# Designing a minibinder against a HEPN domain-containing protein

The target was a HEPN domain-containing protein from Flavobacteriaceae, or possibly one domain of it.

Target sequence: MNKLLLANAKSFKKAGLRCLEERDIDENNYEMLMFSVVVNLSFSLELFFKYVLSKQGKTIRKHELRILYDKLKNETKFQILTSYFIKTPFKNISQSETPFEKFKAWFDEKLDFHSNTFVKWRYGHETIHNEIMECDYGFLLTMIDMLEDLSNRLTNS

Starting binder, 63 residues: MLDDDFLTDEELRFIATNPTSPALERELILFIREARANPDFEITEQILRSFAKFYEEFAAEDQ

A model of the two together, with the target as the first chain:
Amino acid sequence: MNKLLLANAKSFKKAGLRCLEERDIDENNYEMLMFSVVVNLSFSLELFFKYVLSKQGKTIRKHELRILYDKLKNETKFQILTSYFIKTPFKNISQSETPFEKFKAWFDEKLDFHSNTFVKWRYGHETIHNEIMECDYGFLLTMIDMLEDLSNRLTNS
Amino acid sequence: MLDDDFLTDEELRFIATNPTSPALERELILFIREARANPDFEITEQILRSFAKFYEEFAAEDQ
Repeated sequence: MNKLLLANAKSFKKAGLRCLEERDIDENNYEMLMFSVVVNLSFSLELFFKYVLSKQGKTIRKHELRILYDKLKNETKFQILTSYFIKTPFKNISQSETPFEKFKAWFDEKLDFHSNTFVKWRYGHETIHNEIMECDYGFLLTMIDMLEDLSNRLTNS
Repeated sequence: MLDDDFLTDEELRFIATNPTSPALERELILFIREARANPDFEITEQILRSFAKFYEEFAAEDQ
């Protein structure tokens, strides 16, 4: 059911973006809407990863974004990294002696930080008491956009 | 074969003077094309050298 998997990935992206738009309109309730934004976006990214993995002949039944990313073919991982590098907000990194290696360290830290986001935020009532809940939705959206572009190319090939 | 009509003389010289595998050459062309589409990103010879070195290290690593 690869068509359903891709359709669901796109649907959760849309749901997350709609929650984000509503948050921007109602500033007084934006904290609560962030749970909905983060859950929908993180699940969208998870499903896009699973779609790409399925096109590479793999079925992975995990929520951890780090695990899903690590199971991708090396060529795909390299292209995700270098495409994200172009979009990085850190202009001074291009002047570093080792810019891609420094970027990879940042990317790995972000991926690890968000690896279990779906589980943590879906059951936020169980997590909030024990942890500071943070999310870089810019990271999630950038990853989603890149994985959606890749997924669309795999469908059209 | 990827279309490379968009490459500058400097980029073509880099590819011609830095021996590369066909796979690395393909990745360089794809990277330059994507980077050129972002006006906030500056392509320099140092970035291209760093990209090629990173590719060779990345391709050699086991996952």

The site was mostly helical, with the target's hydrophobic F78, L81, F85, I86, P99 and F100 among polar residues and a loop at S96 and E97. The binder faced it with helices 2 and 3 and their connecting loop. All structures and outcomes were computed, without experimental confirmation.

Each step mutated the current lead, the best binder so far, initially the starting design.

## Step 1: E to D at position 27, E to R at 34, Y to N at 55, Q to R at 63

When introduced together, these mutations greatly impaired predicted binding. Binder E27 and E34 had hydrogen-bonded to target Q79 and S83, and binder Y55 had rested against target F78. No reliable complex emerged to show which contact mattered.

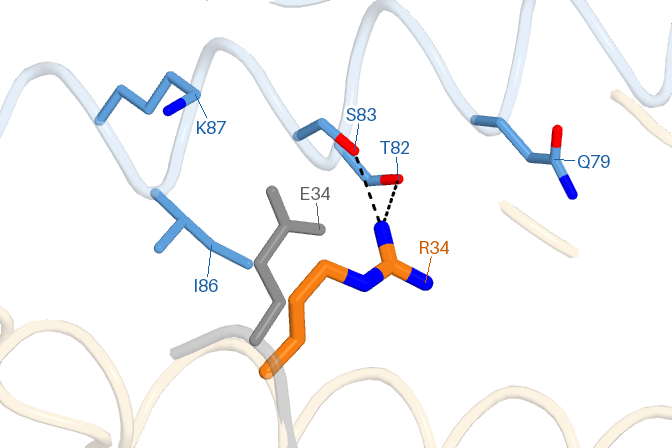
E to R at position 34 near target S83 and I86, with the old side chain gray, the new orange and target residues blue. Throughout, dashed lines are the polar contacts of just the one model drawn; only those that persist from model to model count as bonds in the text.

## Step 2: E to F at position 27, I to N at 47, Y to L at 55, F to R at 58

This set sharply weakened modelled binding, leaving the binder's placement uncertain. Binder I47 had met target F85, P99 and F100, while binder F58 had covered target F78 and L81. Polar replacements probably suited these oily patches poorly.

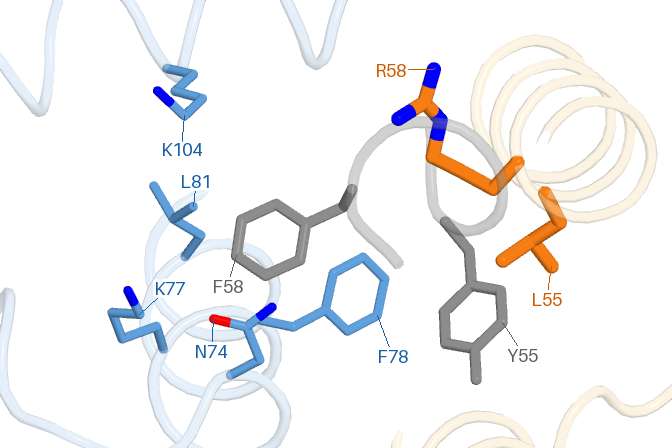
F to R at position 58 and Y to L at 55, overlaid on the earlier pose near target F78.

## Step 3: D to E at position 4, E to D at 34, I to D at 47, S to H at 50

The variant's predicted affinity sank far below the current lead's, with no dependable docking. Burying a charge is costly, so aspartate at binder position 47, facing target F85 and F100, was a plausible cause.

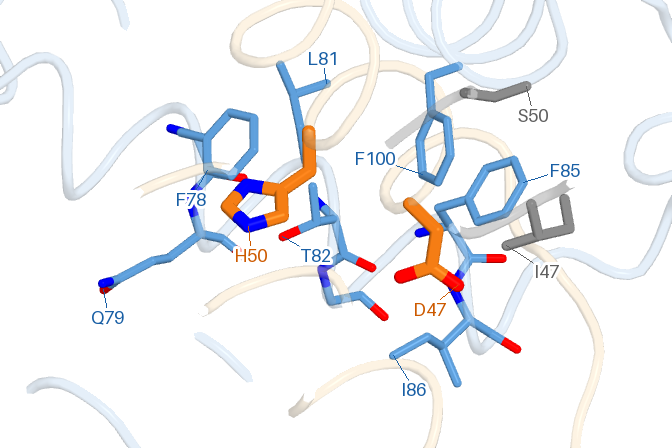
S to H at position 50 and I to D at 47, overlaid on the earlier pose near target F85 and F100.

## Step 4: R to V at position 26, E to Q at 27, N to K at 38, F to L at 41

With these in place, computed binding was much weaker and the complex unresolved. In the binder's loop, N38 had hydrogen-bonded to the backbone of target I86, and F41 had leaned on target F85 and I86. Replacing both may have loosened that grip.

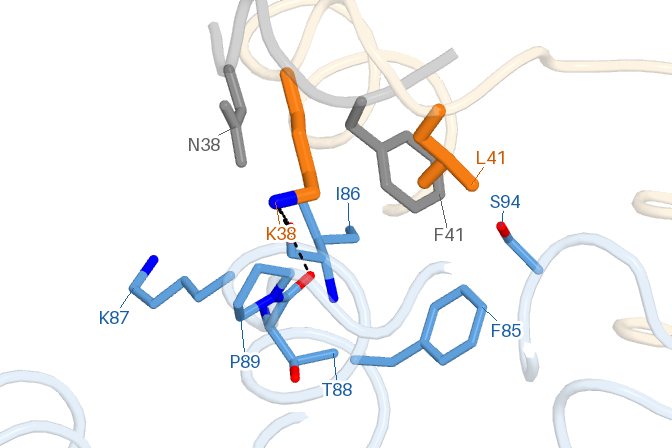
N to K at position 38 and F to L at 41 near target F85 and I86.

## Step 5: L to A at position 30, F to M at 31, A to V at 35, Y to N at 55

The expected effect on affinity was strongly detrimental. Binder F31 had nestled against target T82, I86 and F100. Losing its ring and that of binder Y55 may have eroded hydrophobic packing, though the new geometry was unreliable.

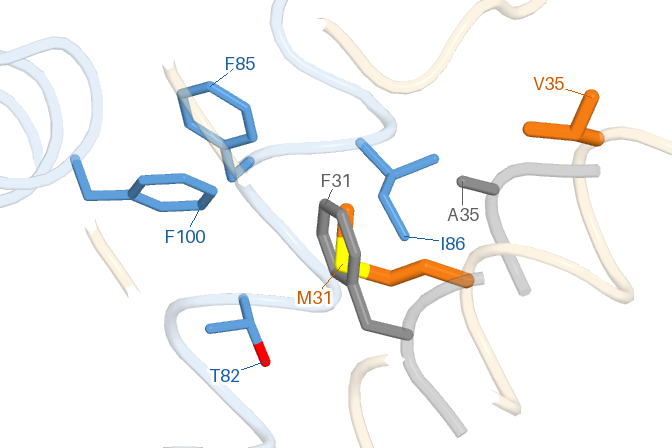
F to M at position 31 and A to V at 35, overlaid on the earlier pose near target I86.

## Step 6: F to V at position 41, Q to Y at 46, Y to V at 55, Q to E at 63

What these did to predicted binding was weaken it severely, leaving no clear arrangement. Short valines probably could not reach target F85, I86 and F78 as the binder's two rings had.

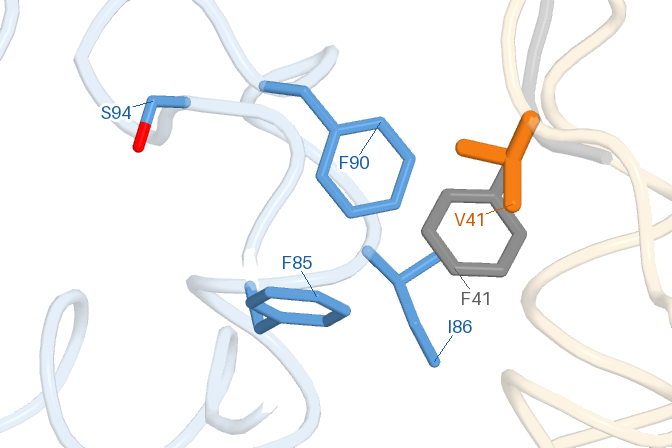
F to V at position 41 near target F85 and I86.

## Step 7: L to A at position 30, F to L at 31, F to Y at 51, E to N at 61

Once introduced, these mutations badly impaired modelled binding. Binder F31 and F51 had shared target T82 and F100. Shrinking one and adding a hydroxyl to the other perhaps disturbed that fit, but no trustworthy structure resulted.

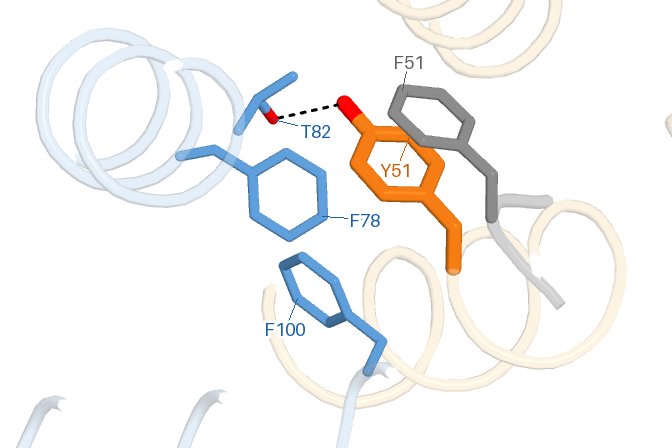
F to Y at position 51 near target F78, T82 and F100.

## Step 8: E to H at position 34, A to G at 35, F to Y at 51, E to R at 57

This combination greatly weakened predicted binding. Binder Y51 kept the old ring's partners, and binder R57 turned a repulsion with target E101 into a salt bridge. However, binder H34 lacked the hydrogen bond to target S83, G35 hardly reached target I86, and E27 slipped off target F78. These losses, or the added hydroxyl, apparently outweighed the gain.

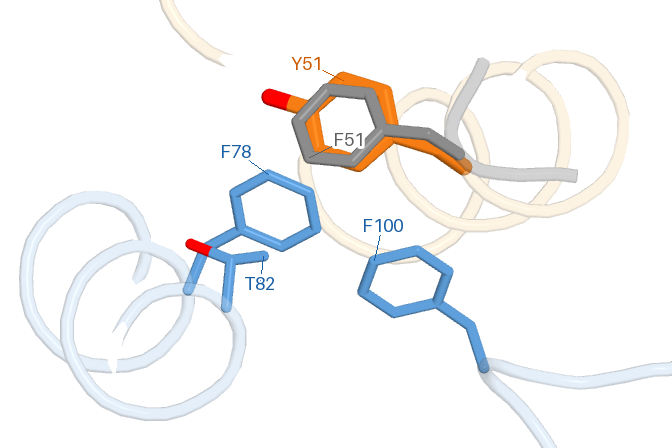
F to Y at position 51 beside target F78, T82 and F100.

## Step 9: E to G at position 27, N to Y at 38, F to L at 51, F to E at 58

The variant's computed affinity fell far below the current lead's. Hydrogen bonds from binder positions 27 and 38 vanished. Binder F58 had covered target N74, K77, F78 and L81, whereas glutamate made only a backbone hydrogen bond with N74. Packing around target P99 and F100 also thinned, probably adding to the cost.

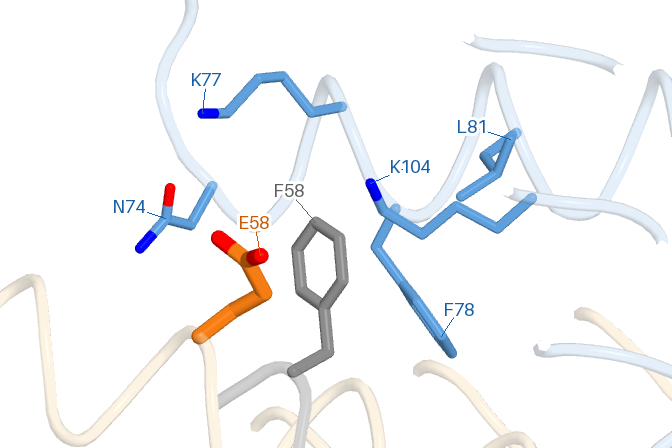
F to E at position 58 near target N74, F78 and L81.

## Step 10: T to D at position 20, I to R at 29, E to D at 34, S to N at 50

With these in place, predicted binding was about the same, and the starting design remained the current lead. Binder positions 20 and 29 lay outside the interface, and N50 retained contact with target P99 and F100. Binder D34 lost the hydrogen bond to target S83, suggesting that bond was dispensable here.

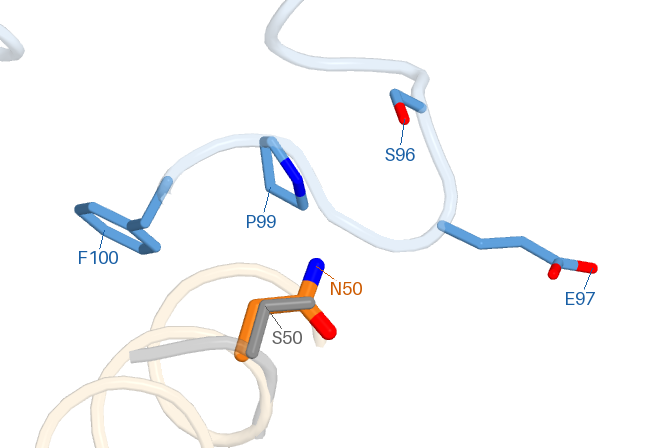
S to N at position 50 near target P99 and F100.

## Step 11: F to Y at position 31, E to K at 34, N to D at 38, Q to S at 63

The effect on modelled affinity was heavily detrimental, and docking was uncertain. Unlike asparagine, aspartate's side chain at binder position 38 could not donate a hydrogen bond to the backbone of target I86. The hydroxyl of binder Y31 may also have suited its hydrophobic surroundings poorly.

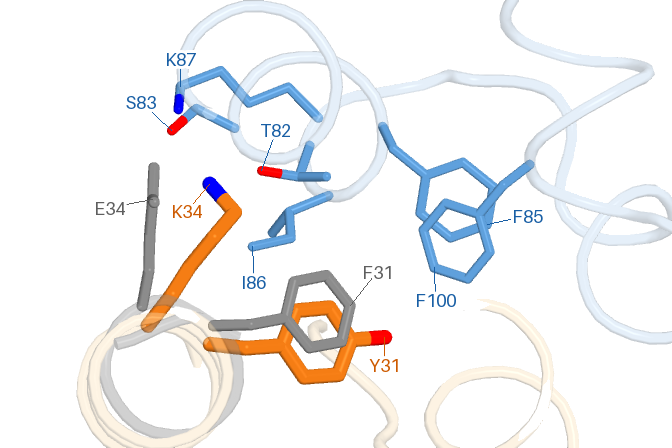
F to Y at position 31 and E to K at 34, overlaid on the earlier pose near target S83 and I86.

## Step 12: E to D at position 34, Q to R at 46, S to H at 50, A to M at 59

What these did to predicted binding was strengthen it, and all four entered the current lead. Binder Q46 had only grazed target E97, whereas the longer arginine hydrogen-bonded to the backbone of target S94 and S96. Binder M59 reached target N74, E75 and F78, where alanine had made no lasting contact. These additions plausibly helped, though neither was tested alone.

Binder H50 stayed against target P99 and F100, while D34 merely brushed target S83 and I86. Their tolerance here further implicated position 47 in step 3.

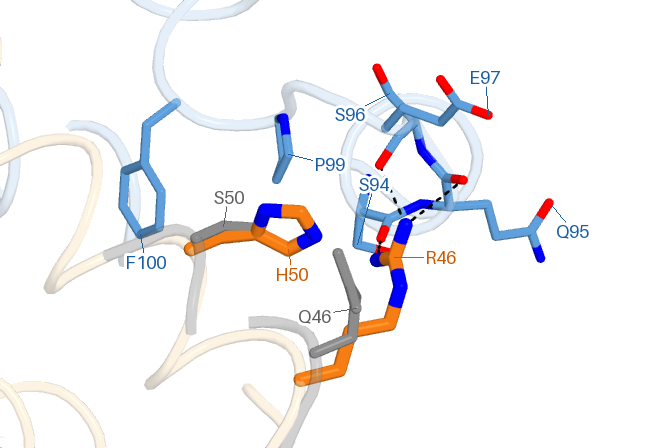
S to H at position 50 and Q to R at 46 near target S94, S96 and P99.

## Step 13: F to D at position 31, D to A at 34, F to N at 54, F to M at 58

When introduced, these mutations drastically impaired computed binding, leaving no credible complex. Binder F54 had spanned target F78, L81, F100, E101 and K104. Removing it and two other interface rings likely dismantled the hydrophobic center.

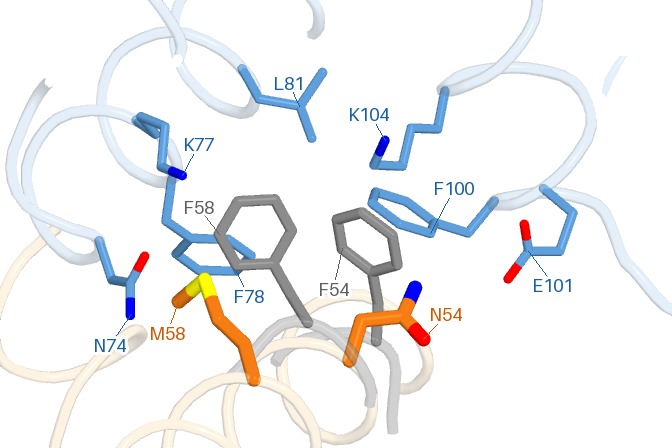
F to N at position 54 and F to M at 58 near target F78, L81 and F100.

## Step 14: T to E at position 17, P to A at 19, E to K at 57, D to A at 62

This set strengthened predicted binding and was carried forward whole. Binder K57 scarcely touched target E101, so any benefit probably came from removing glutamate's repulsion. Binder A62 settled against target N74, which aspartate had only skimmed, and binder D34 gained a hydrogen bond to target S83. Binder positions 17 and 19 remained outside the interface.

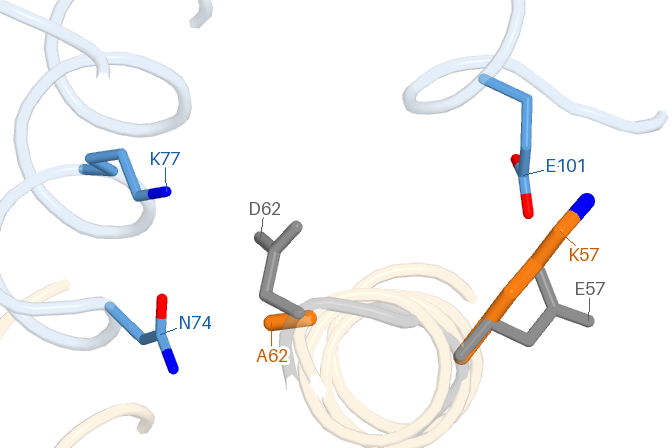
D to A at position 62 and E to K at 57 near target N74 and E101.

## Step 15: E to R at position 27, F to L at 51, F to Y at 54, A to L at 62

The variant's expected affinity dropped far below the current lead's, without a reliable placement. Binder E27 had hydrogen-bonded to target Q79, and binder F51 and F54 had both met target F78 and F100. Reversing the charge or reshaping that cluster could have been responsible.

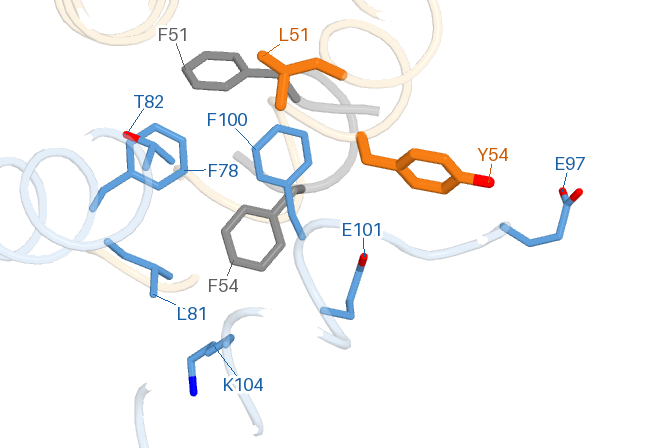
F to Y at position 54 and F to L at 51, overlaid on the earlier pose near target F78 and F100.

## Step 16: E to R at position 27, D to N at 34, F to I at 54, Y to F at 55

With these in place, modelled binding was far weaker and the geometry doubtful. Binder E27, F54 and Y55 had all touched target F78. Their exact shapes may have mattered, although the charge reversal shared with step 15 was also a candidate.

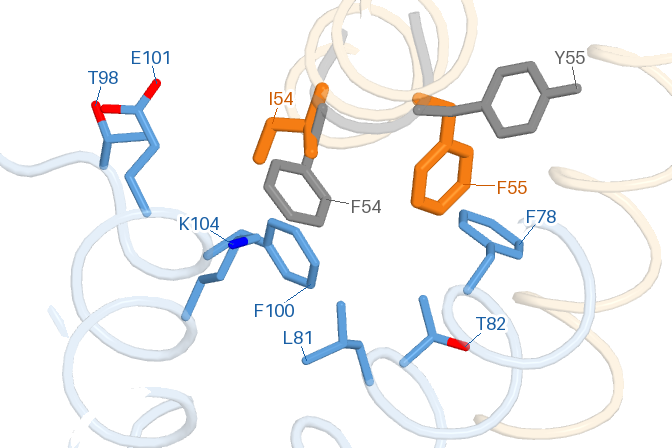
F to I at position 54 and Y to F at 55 near target F78 and F100.

## The final design

The best design came from step 14 and included the mutations of step 12. Its predicted binding was far better than the starting design's, with a confidently modelled interface.

Final sequence: MLDDDFLTDEELRFIAENATSPALERELILFIRDARANPDFEITERILRHFAKFYEKFMAEAQ

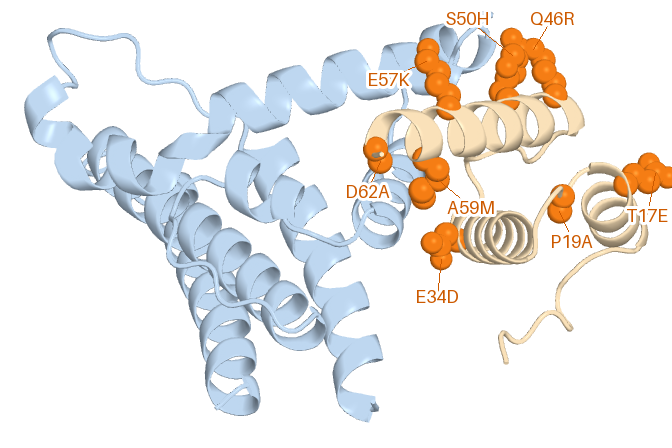
The final complex, with the target pale blue, the binder pale orange and side chains changed from the start as orange spheres.

## What this target wants from a binder

The predictions favored a hydrophobic center: binder F31, I47, F51, F54, Y55 and F58 over target F78, L81, T82, I86 and F100, flanked by binder A35 and F41. Around it, they favored hydrogen bonds from binder E27 and D34 to target Q79 and S83, and from binder N38 and R46 to the target's backbone.

The preferred binder also had H50 against target P99, M59 and A62 against target N74, and no acid at position 57 facing target E101. The predictions disfavored combinations that shrank the central side chains, made them more polar, or replaced binder E27, N38 or F41. Because mutations always came in groups, each single-position preference remained an inference.